Engineer: How does a small helical binder cover greasy side chains when charged ones crowd around them? That is the problem at this mostly helical site on a TIGR02301 family protein from Devosia sp.

The target sequence is: MRAFLRPITTLVMVLCAVMPSLAIDPPYQRQMERLAEVMGSLYYLQPLCKTGTEDWREQMSELIGLDEPDEDRRQRLAGAFNAGYTGFSRLHRNCTPASREALGRLLFEAQQLARAIHTRFAE

The starting minibinder is: MSSFMYILLLLFMYARSKGKRRERAAKYIRREQRKIKGTEEGKEAAKEVIKFFEELGDDESKEYFKKKIEEILNE

In silico complex, binder last:
């Protein structure tokens, strides 16, 4: 009578198939994506209007580094930043009153996003 | 000025991190503190950040901010 041998490959394949499906966003991911978009928009608008001294791209890079996201989350954050930049570059070719109004609203929104992240997700 | 927003985000990352990541967050916080050291805008920003974390009731964040205020005042 043979064989108490069983192929291990079947068990390993089942375990591998189950595990990759469990990547879960942190609860602040949506707020962080909107913040990235706002920072990208500011990265375009502030030089256009010759105002502000912030390096929004460097700051976004530092925040992403501290967050240590998986590749999917990292790409969504980077993509949001780029979408903010390119979206405003299509709409604002020169600094106009509408550009300055958008700048003020974006700065206010960035502050509100930071406060909301702490209120909802800090522990 | 955006100093408040960025320092707040750095403190969020600090509070949620450990080890080397926490050390990097603290390094960035110290850099931002040096940019505002000795300015009235910086003193107001520090007070607003402390007030914000006191309202949250987060003891670890309060202790971190207490240390940062002491550094500002002792310079």
């Amino acid at each position: 009578m043979r064989a108490f041998l069983r192929p291990i490959t079947t068990l390993v394949m089942v375990l591998c198939a189950v595990m990759p499906s469990l990547a879960i966003d942190p609860p602040y991911q949506r707020q962080m994506e909107r913040l990235a978009e706002v920072m990208g928009s500011l990265y375009y608008l502030q030089p256009l209007c010759k105002t502000g001294t912030e390096d929004w791209r460097e700051q976004m890079s530092e925040l992403i580094g501290l967050d240590e996201p998986d590749e999917d989350r990292r790409q969504r954050l980077a993509g949001a930043f780029n979408a903010g930049y390119t979206g405003f570059s299509r709409l604002h070719r020169n600094c106009t009153p509408a550009s300055r109004e958008a700048l003020g609203r974006l700065l206010f929104e960035a502050q509100q996003l930071a406060r909301a992240i702490h209120t909802r997700f800090a522990e | 000025m955006s100093s408040f927003m960025y320092i707040l985000l750095l403190l969020f990352m600090y509070a949620r991190s450990k080890g080397k990541r926490r050390e990097r967050a603290a390094k960035y916080i110290r850099r931002e503190q040096r940019k505002i050291k000795g300015t009235e805008e910086g003193k107001e920003a520090a007070k607003e950040v402390i007030k914000f974390f006191e309202e949250l009731g987060d003891d670890e964040s309060k202790e971190y901010f207490k240390k940062k205020i002491e550094e500002i005042l002792n310079e």

Analyst: Every structure and binding outcome here is an in silico prediction, with nothing measured. Each mutant is compared with the parent sequence, the best design up to that point. Mutations are always in the binder, and the partners they touch are in the target.

Engineer: Take Ser2 to Glu with Met13 to Phe. Ser2, in the opening loop, hydrogen-bonds to Glu54 and touches Trp56. Met13, in the first helix, lies against Leu63, Leu66 and Asp67. Is that a gain, a loss or neutral for binding?

Analyst: A predicted gain, and both mutations enter the parent sequence. Phe13 keeps those partners and adds target Tyr28 and Met32. Glu2 hydrogen-bonds to Gln46 and reaches Leu107, though it sits near the like-charged Glu54. The ring plausibly fills the hydrophobic patch better, but either mutation could be responsible.

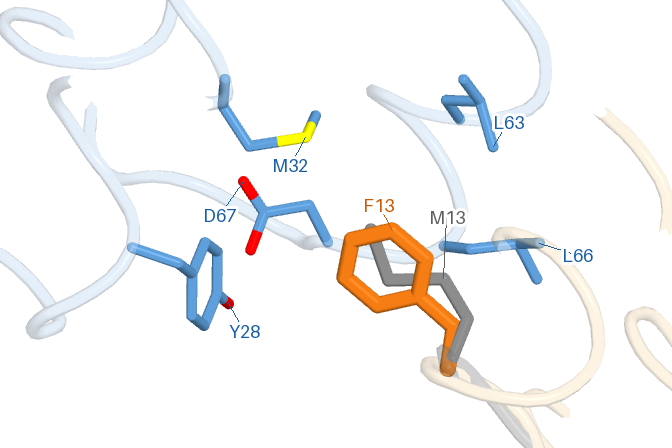
Met13 to Phe, with the old side chain gray, the new one orange, and target Tyr28, Met32, Leu63, Leu66 and Asp67 blue. The close-ups each come from a single predicted structure, whose polar contacts are dashed; only those that persist from model to model count as bonds in the text.

Engineer: Tyr6, in the first helix, touches Leu63 and hydrogen-bonds to Glu62 and the Gln59 backbone. Arg21, in the second, touches Leu66 and forms a salt bridge with Glu68. Should Tyr6 to Phe with Arg21 to Lys enhance or reduce affinity?

Analyst: It is expected to reduce it. Lys21 keeps the salt bridge, while Phe6 keeps its packing but loses both hydrogen bonds. The missing hydroxyl is a likely cost, though the lysine may contribute.

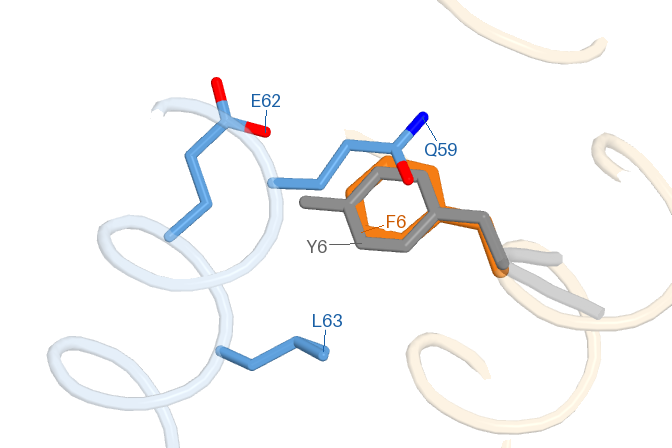
Tyr6 to Phe beside target Gln59, Glu62 and Leu63.

Engineer: Phe12, in the first helix, nestles among target Tyr28, Ile117, His118 and Phe121. I need a binder at least as good as the parent sequence. Does Tyr6 to Lys with Phe12 to Leu clear that bar?

Analyst: No, it is predicted to fall far short. Lys6 pairs with Glu62 but leaves Leu63, and both Leu12 and binder Phe13 lose target Tyr28. A salt bridge apparently cannot make up for the packing of two rings.

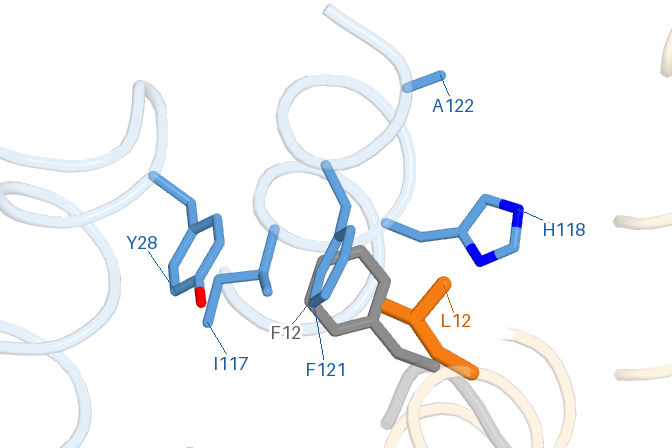
Phe12 to Leu among target Tyr28, Ile117, His118 and Phe121.

Engineer: Phe53, in the third helix, rests on His118. Does Phe53 to Trp, with Arg21 to Lys at the Glu68 salt bridge, weaken or strengthen the association?

Analyst: It weakens the modelled association. Trp53 finds no new partner, and Lys21 holds Glu68 but loses Leu66. Binder Phe4 also leaves Arg115, so the extra bulk seems to buy nothing while packing thins elsewhere.

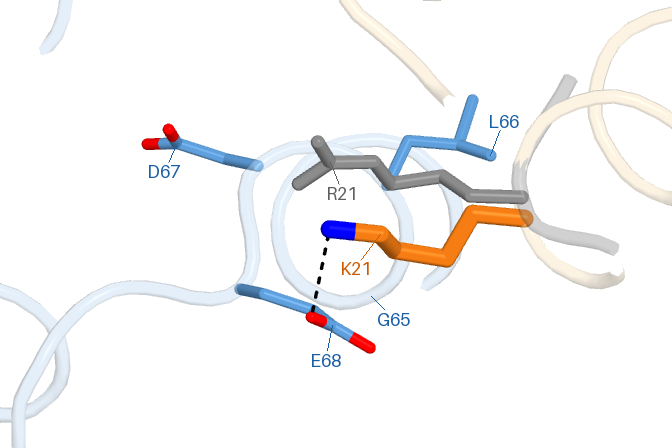
Arg21 to Lys near target Leu66 and Glu68.

Engineer: Glu2 hydrogen-bonds to Gln46, and Met5, in the first helix, touches Trp56, Ala110 and Gln111. How would you label Glu2 to Asn with Met5 to Leu: gain, loss or neutral?

Analyst: A computed loss. Asn2 bonds to Glu54 but gives up Gln46 and Leu107, while Leu5 keeps methionine's partners. Relieving the charge repulsion may not repay those lost contacts, or branched leucine may fit less well.

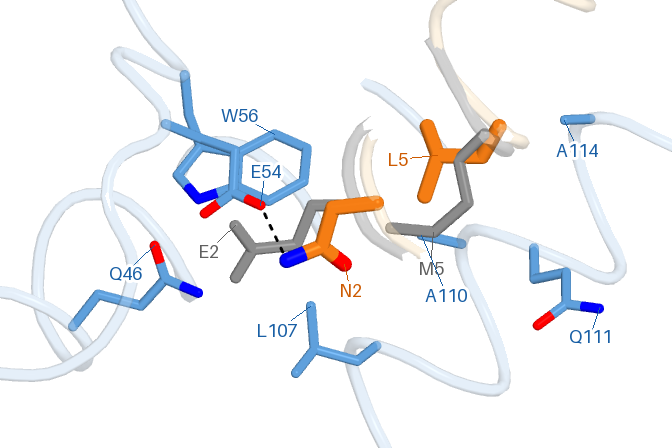
Glu2 to Asn and Met5 to Leu, with target Gln46, Glu54, Trp56, Leu107 and Gln111.

Engineer: The binder's own Tyr28, in the second helix, lies across Glu62 and Leu66. Is Tyr28 to His, with Tyr6 to Arg beside Gln59 and Leu63, affinity-enhancing or affinity-reducing?

Analyst: Expected to be reducing. His28 keeps both partners, but Arg6 pairs with Glu54 and abandons Glu62 and Leu63. Losing Tyr6's mix of packing and hydrogen bonding is a plausible cause.

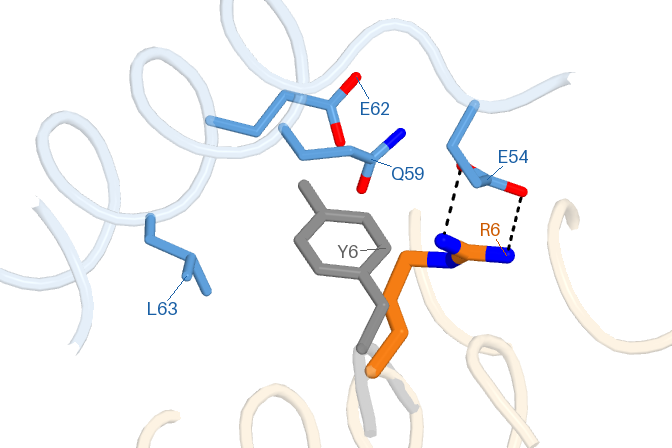
Tyr6 to Arg with target Glu54, Gln59, Glu62 and Leu63.

Engineer: Met1, at the binder's tip, only grazes Gln111. Does Met1 to Trp, with Tyr28 to Glu over Glu62 and Leu66, at least match the parent sequence?

Analyst: No, the prediction puts it far below. Trp1 settles against Leu107 and Gln111, but Glu28 loses Leu66 and brings a negative charge up to Glu62, which also loses its hydrogen bond from binder Tyr6. Repulsion and lost packing probably both matter.

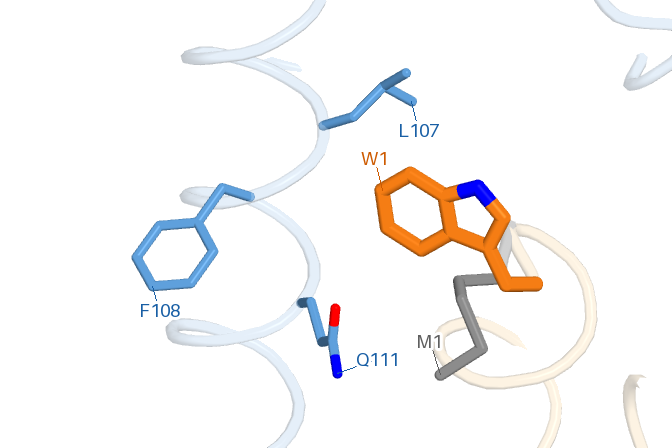
Met1 to Trp beside target Leu107, Phe108 and Gln111.

Engineer: Leu8, in the first helix, contacts Ala114, Arg115 and His118. Ala25, in the second, sits against Leu66. Does Leu8 to Ala with Ala25 to Gly loosen or tighten binding?

Analyst: It is predicted to loosen it. Ala8 hardly reaches His118, and Gly25 only brushes Leu66. Both mutations remove nonpolar surface, and glycine may also destabilize the helix.

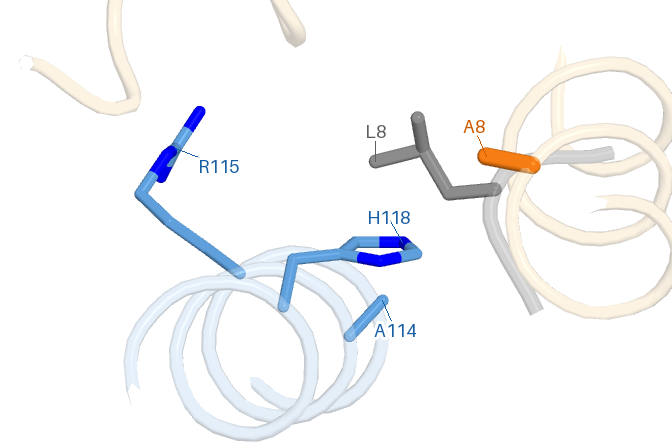
Leu8 to Ala facing target Ala114, Arg115 and His118.

Engineer: Leu9, in the first helix, meets Leu35, Leu63 and Ala114. Is Leu9 to Phe, with Tyr28 to Glu opposite Glu62, a gain, a loss or neutral?

Analyst: A predicted loss. Phe9 adds Leu113 and Ile117, but Glu28 again leaves Leu66, and Glu62 loses its bonds to binder Tyr6 and Arg31. The acid is a likely culprit, leaving the effect of Phe9 uncertain.

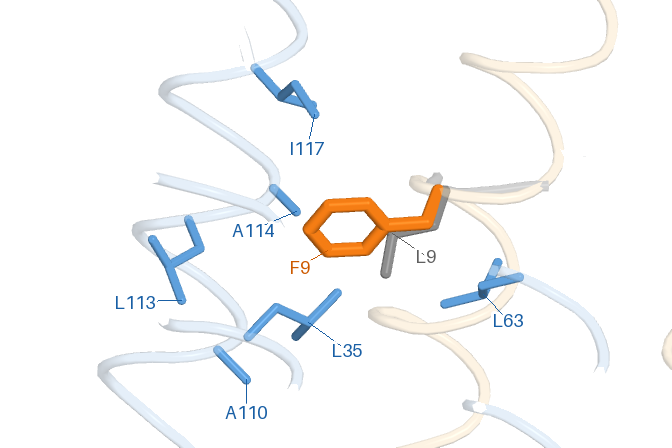
Leu9 to Phe among target Leu35, Leu63, Leu113, Ala114 and Ile117.

Engineer: Glu2 bonds to Gln46 near the acidic Glu54, and Leu10, in the first helix, skims Leu63 and Leu66. Would Glu2 to Arg with Leu10 to Lys raise or lower affinity?

Analyst: It is expected to lower it. Arg2 loses Gln46 without forming a salt bridge to Glu54. Lys10 bonds to Gln59 and Glu62, while binder Tyr6 loses its Glu62 hydrogen bond. The new interactions may merely displace useful ones.

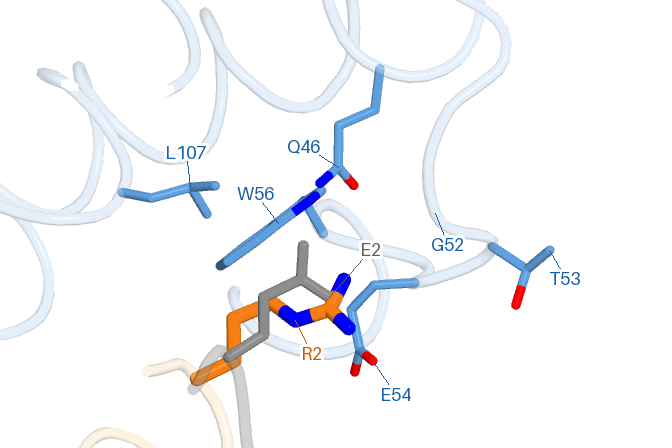
Glu2 to Arg near target Gln46, Glu54, Trp56 and Leu107.

Engineer: Arg16, late in the first helix, hydrogen-bonds to the Phe121 backbone. Does Arg16 to Asn, with Met5 to Leu beside Trp56, meet the standard of the parent sequence?

Analyst: No, its computed binding falls short. Leu5 loses Trp56, and Asn16 makes only glancing contact with Ala122 and Glu123. Both replacements may lack the reach of the originals.

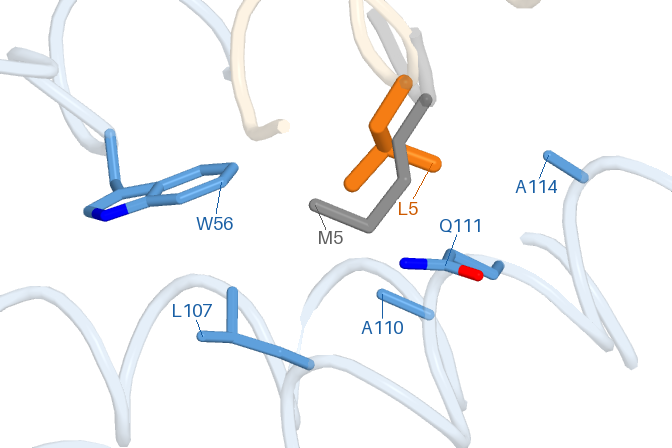
Met5 to Leu with target Trp56, Ala110 and Gln111.

Engineer: Phe4, early in the first helix, leans on Gln111 and Arg115, while Ala25 faces Leu66. Does Phe4 to Ile with Ala25 to Arg weaken or strengthen the association?

Analyst: It greatly weakens the predicted association. No reliable bound arrangement emerges, so there are no contacts to explain it. One possibility is that arginine cannot fit where alanine meets the target.

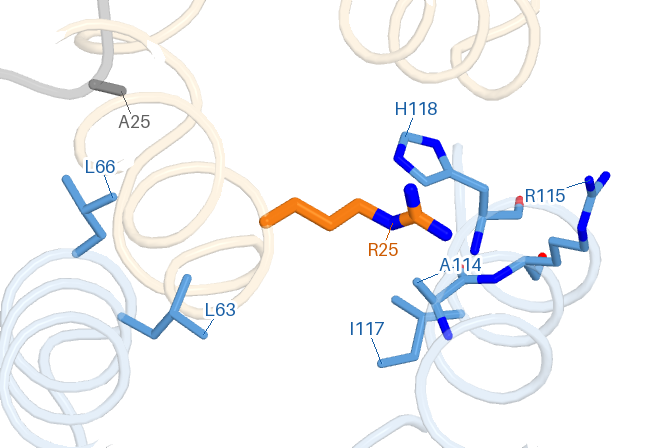
Ala25 to Arg, with the mutant laid onto the parent's pose and target Leu63, Leu66, Arg115 and His118 drawn.

Engineer: Arg31, in the second helix, forms a salt bridge with Glu62. What label fits Arg31 to Asn with Ala25 to Trp against Leu66?

Analyst: A large predicted loss, and again the binder cannot be placed with confidence. Crowding at position 25 would fit both this result and the arginine one, but neither is isolated, and this mutant also removes a charge partner for Glu62.

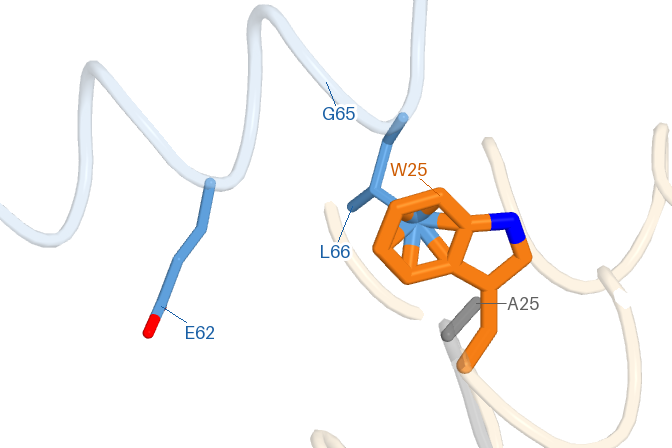
Ala25 to Trp beside target Glu62, Gly65 and Leu66.

Engineer: Met5 touches Trp56, and Tyr6 spans Gln59, Glu62 and Leu63. Is Met5 to Leu with Tyr6 to Lys likely to enhance or reduce affinity?

Analyst: A reduction is expected. Leu5 keeps its partners here, while Lys6 pairs with Glu54 and leaves Glu62 and Leu63. A flexible cation again seems a poor substitute for the tyrosine.

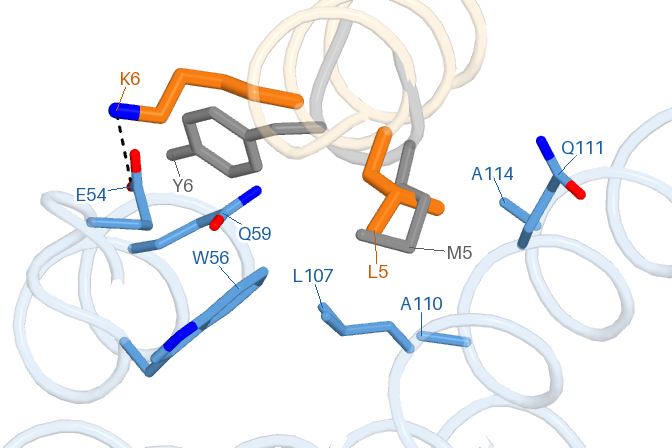
Met5 to Leu and Tyr6 to Lys, with target Glu54, Trp56, Gln59 and Gln111.

Engineer: Suppose that same Tyr6 goes to His, along with Phe12 to Leu beside target Tyr28. Is this mutant at least as good as the parent sequence?

Analyst: No, it is modelled as far worse. His6 hydrogen-bonds to Gln59 but misses Glu62 and Leu63. Leu12 loses target Tyr28, and binder Phe13 loses both that residue and Met32, suggesting that the neighboring rings support each other's packing.

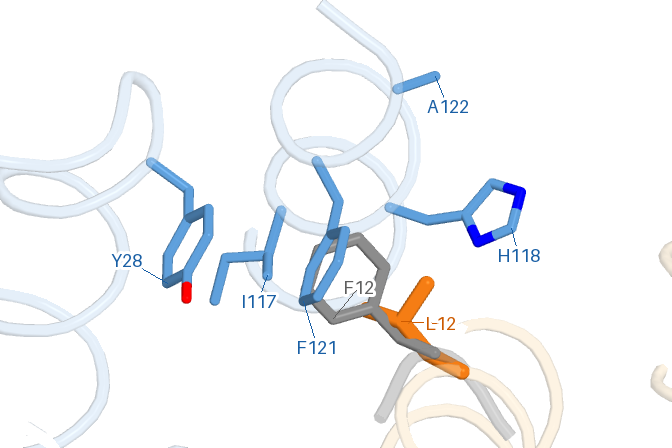
Phe12 to Leu facing target Tyr28, Ile117, His118 and Phe121.

Engineer: Leu9 reaches Leu35, and Phe12 reaches target Tyr28 and Phe121. Does Leu9 to Phe with Phe12 to Met make the association weaker or stronger?

Analyst: Weaker, by prediction. Phe9 gains no partners this time, and Met12 keeps only Ile117 and His118. Like leucine, methionine probably lacks the broad face that suits this aromatic patch.

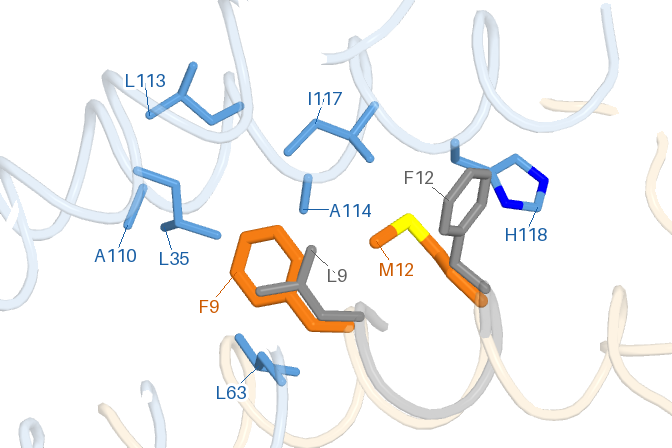
Leu9 to Phe and Phe12 to Met among target Leu35, Leu63, Ala114, Ile117 and His118.

Engineer: Phe4 contacts Gln111 and Arg115, while Glu23, in the second helix, has no lasting contact with the target. Is Phe4 to Tyr with Glu23 to Lys a gain, a loss or neutral?

Analyst: A large predicted gain, and both mutations join the parent sequence. Tyr4 only grazes Arg115, and Lys23 still has no steady partner. Binder Met1 now meets Trp56, Met5 meets Arg115 and Leu11 meets His118, while Glu2 leaves Gln46, Trp56 and Leu107. These shifts do not readily explain so large a change. A more positive binder might suit the site's acidic residues, but neither mutation is tested alone.

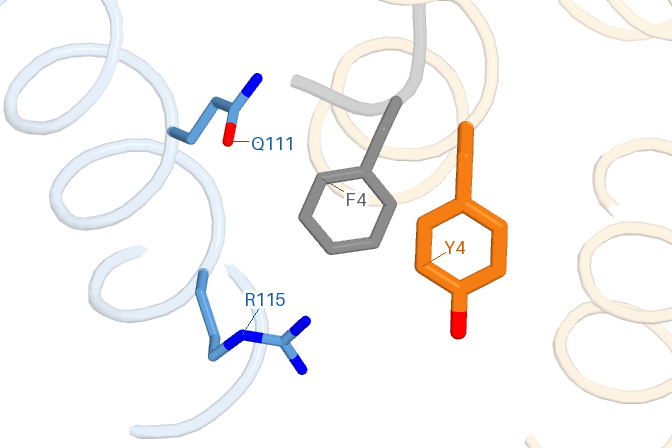
Phe4 to Tyr beside target Gln111 and Arg115.

Engineer: In this parent sequence, Tyr6 still holds Gln59, Glu62 and Leu63, and Leu10 brushes Leu66. Should Tyr6 to Leu with Leu10 to Ile enhance or reduce affinity?

Analyst: It is expected to reduce it. Ile10 rests more fully on Leu66, but Leu6 touches only Gln59 and makes no hydrogen bonds to the target. Binder Phe13 also loses Leu63. Hydrophobicity alone appears insufficient at position 6.

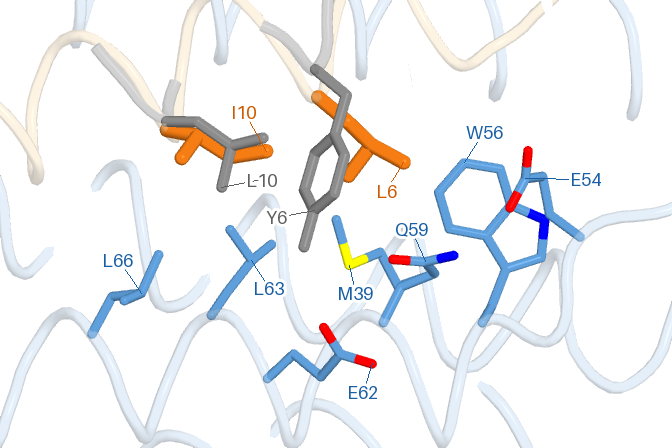
Tyr6 to Leu and Leu10 to Ile, with target Gln59, Glu62, Leu63 and Leu66.

Engineer: Phe13 contacts target Tyr28, Met32, Leu63, Leu66 and Asp67, and binder Tyr28 covers Glu62 and Leu66. Does Phe13 to Trp with Tyr28 to Asn clear the bar set by the parent sequence?

Analyst: No, it is predicted to miss by a wide margin. Trp13 loses Met32 and Leu63, and Asn28 hydrogen-bonds to Glu62 but leaves Leu66. Tryptophan may be too bulky to seat properly, and asparagine too small to cover the leucine.

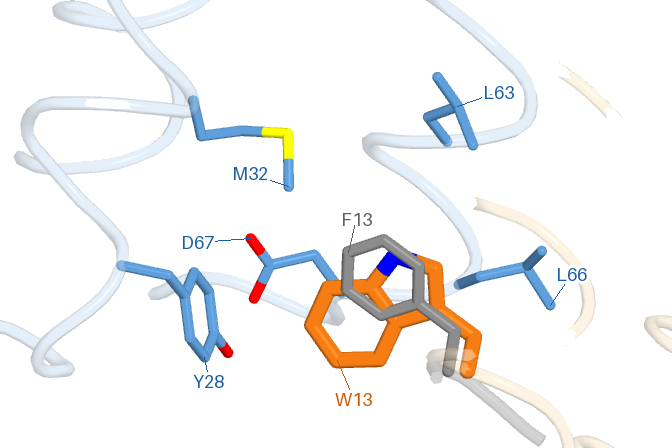
Phe13 to Trp among target Tyr28, Met32, Leu63, Leu66 and Asp67.

Engineer: Which design comes out best overall?

Analyst: The one carrying Ser2 to Glu, Phe4 to Tyr, Met13 to Phe and Glu23 to Lys. Its predicted binding is far better than the starting design's, and its interface is modelled with confidence.

Its sequence is: MESYMYILLLLFFYARSKGKRRKRAAKYIRREQRKIKGTEEGKEAAKEVIKFFEELGDDESKEYFKKKIEEILNE

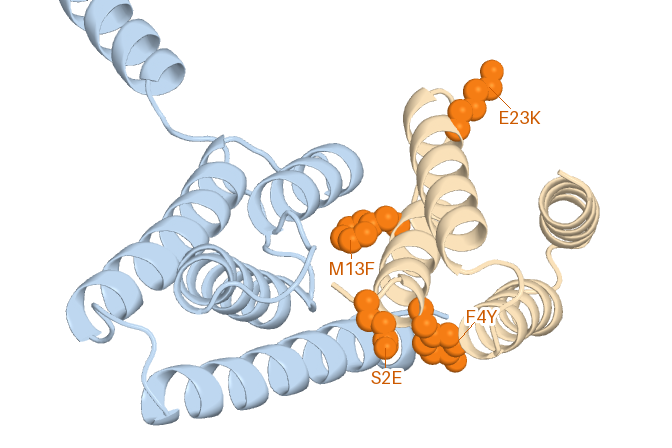
The whole final complex, with the target pale blue, the binder pale orange and the side chains that differ from the start as orange spheres.

Engineer: What does this target want from a binder?

Analyst: The predictions favor a hydrophobic face on the first helix, with Met5, Leu8 and Leu9 leading to phenylalanines at 12 and 13 around target Tyr28. They favor tyrosine at 6, which combines packing on Leu63 with hydrogen bonds to Gln59 and Glu62. On the second helix, small Ala25 and aromatic Tyr28 cover target Leu66, while Arg21 and Arg31 pair with Glu68 and Glu62. Tyr4 and Lys23 are favored together, for reasons that remain unclear.

Because the mutations come in pairs, each single-position preference is an inference. With that caution, the predictions argue against replacing Tyr6, removing the ring at 12, enlarging the ring at 13, trimming Leu8, putting bulk or glycine at 25, or placing an acid at binder position 28, next to target Glu62.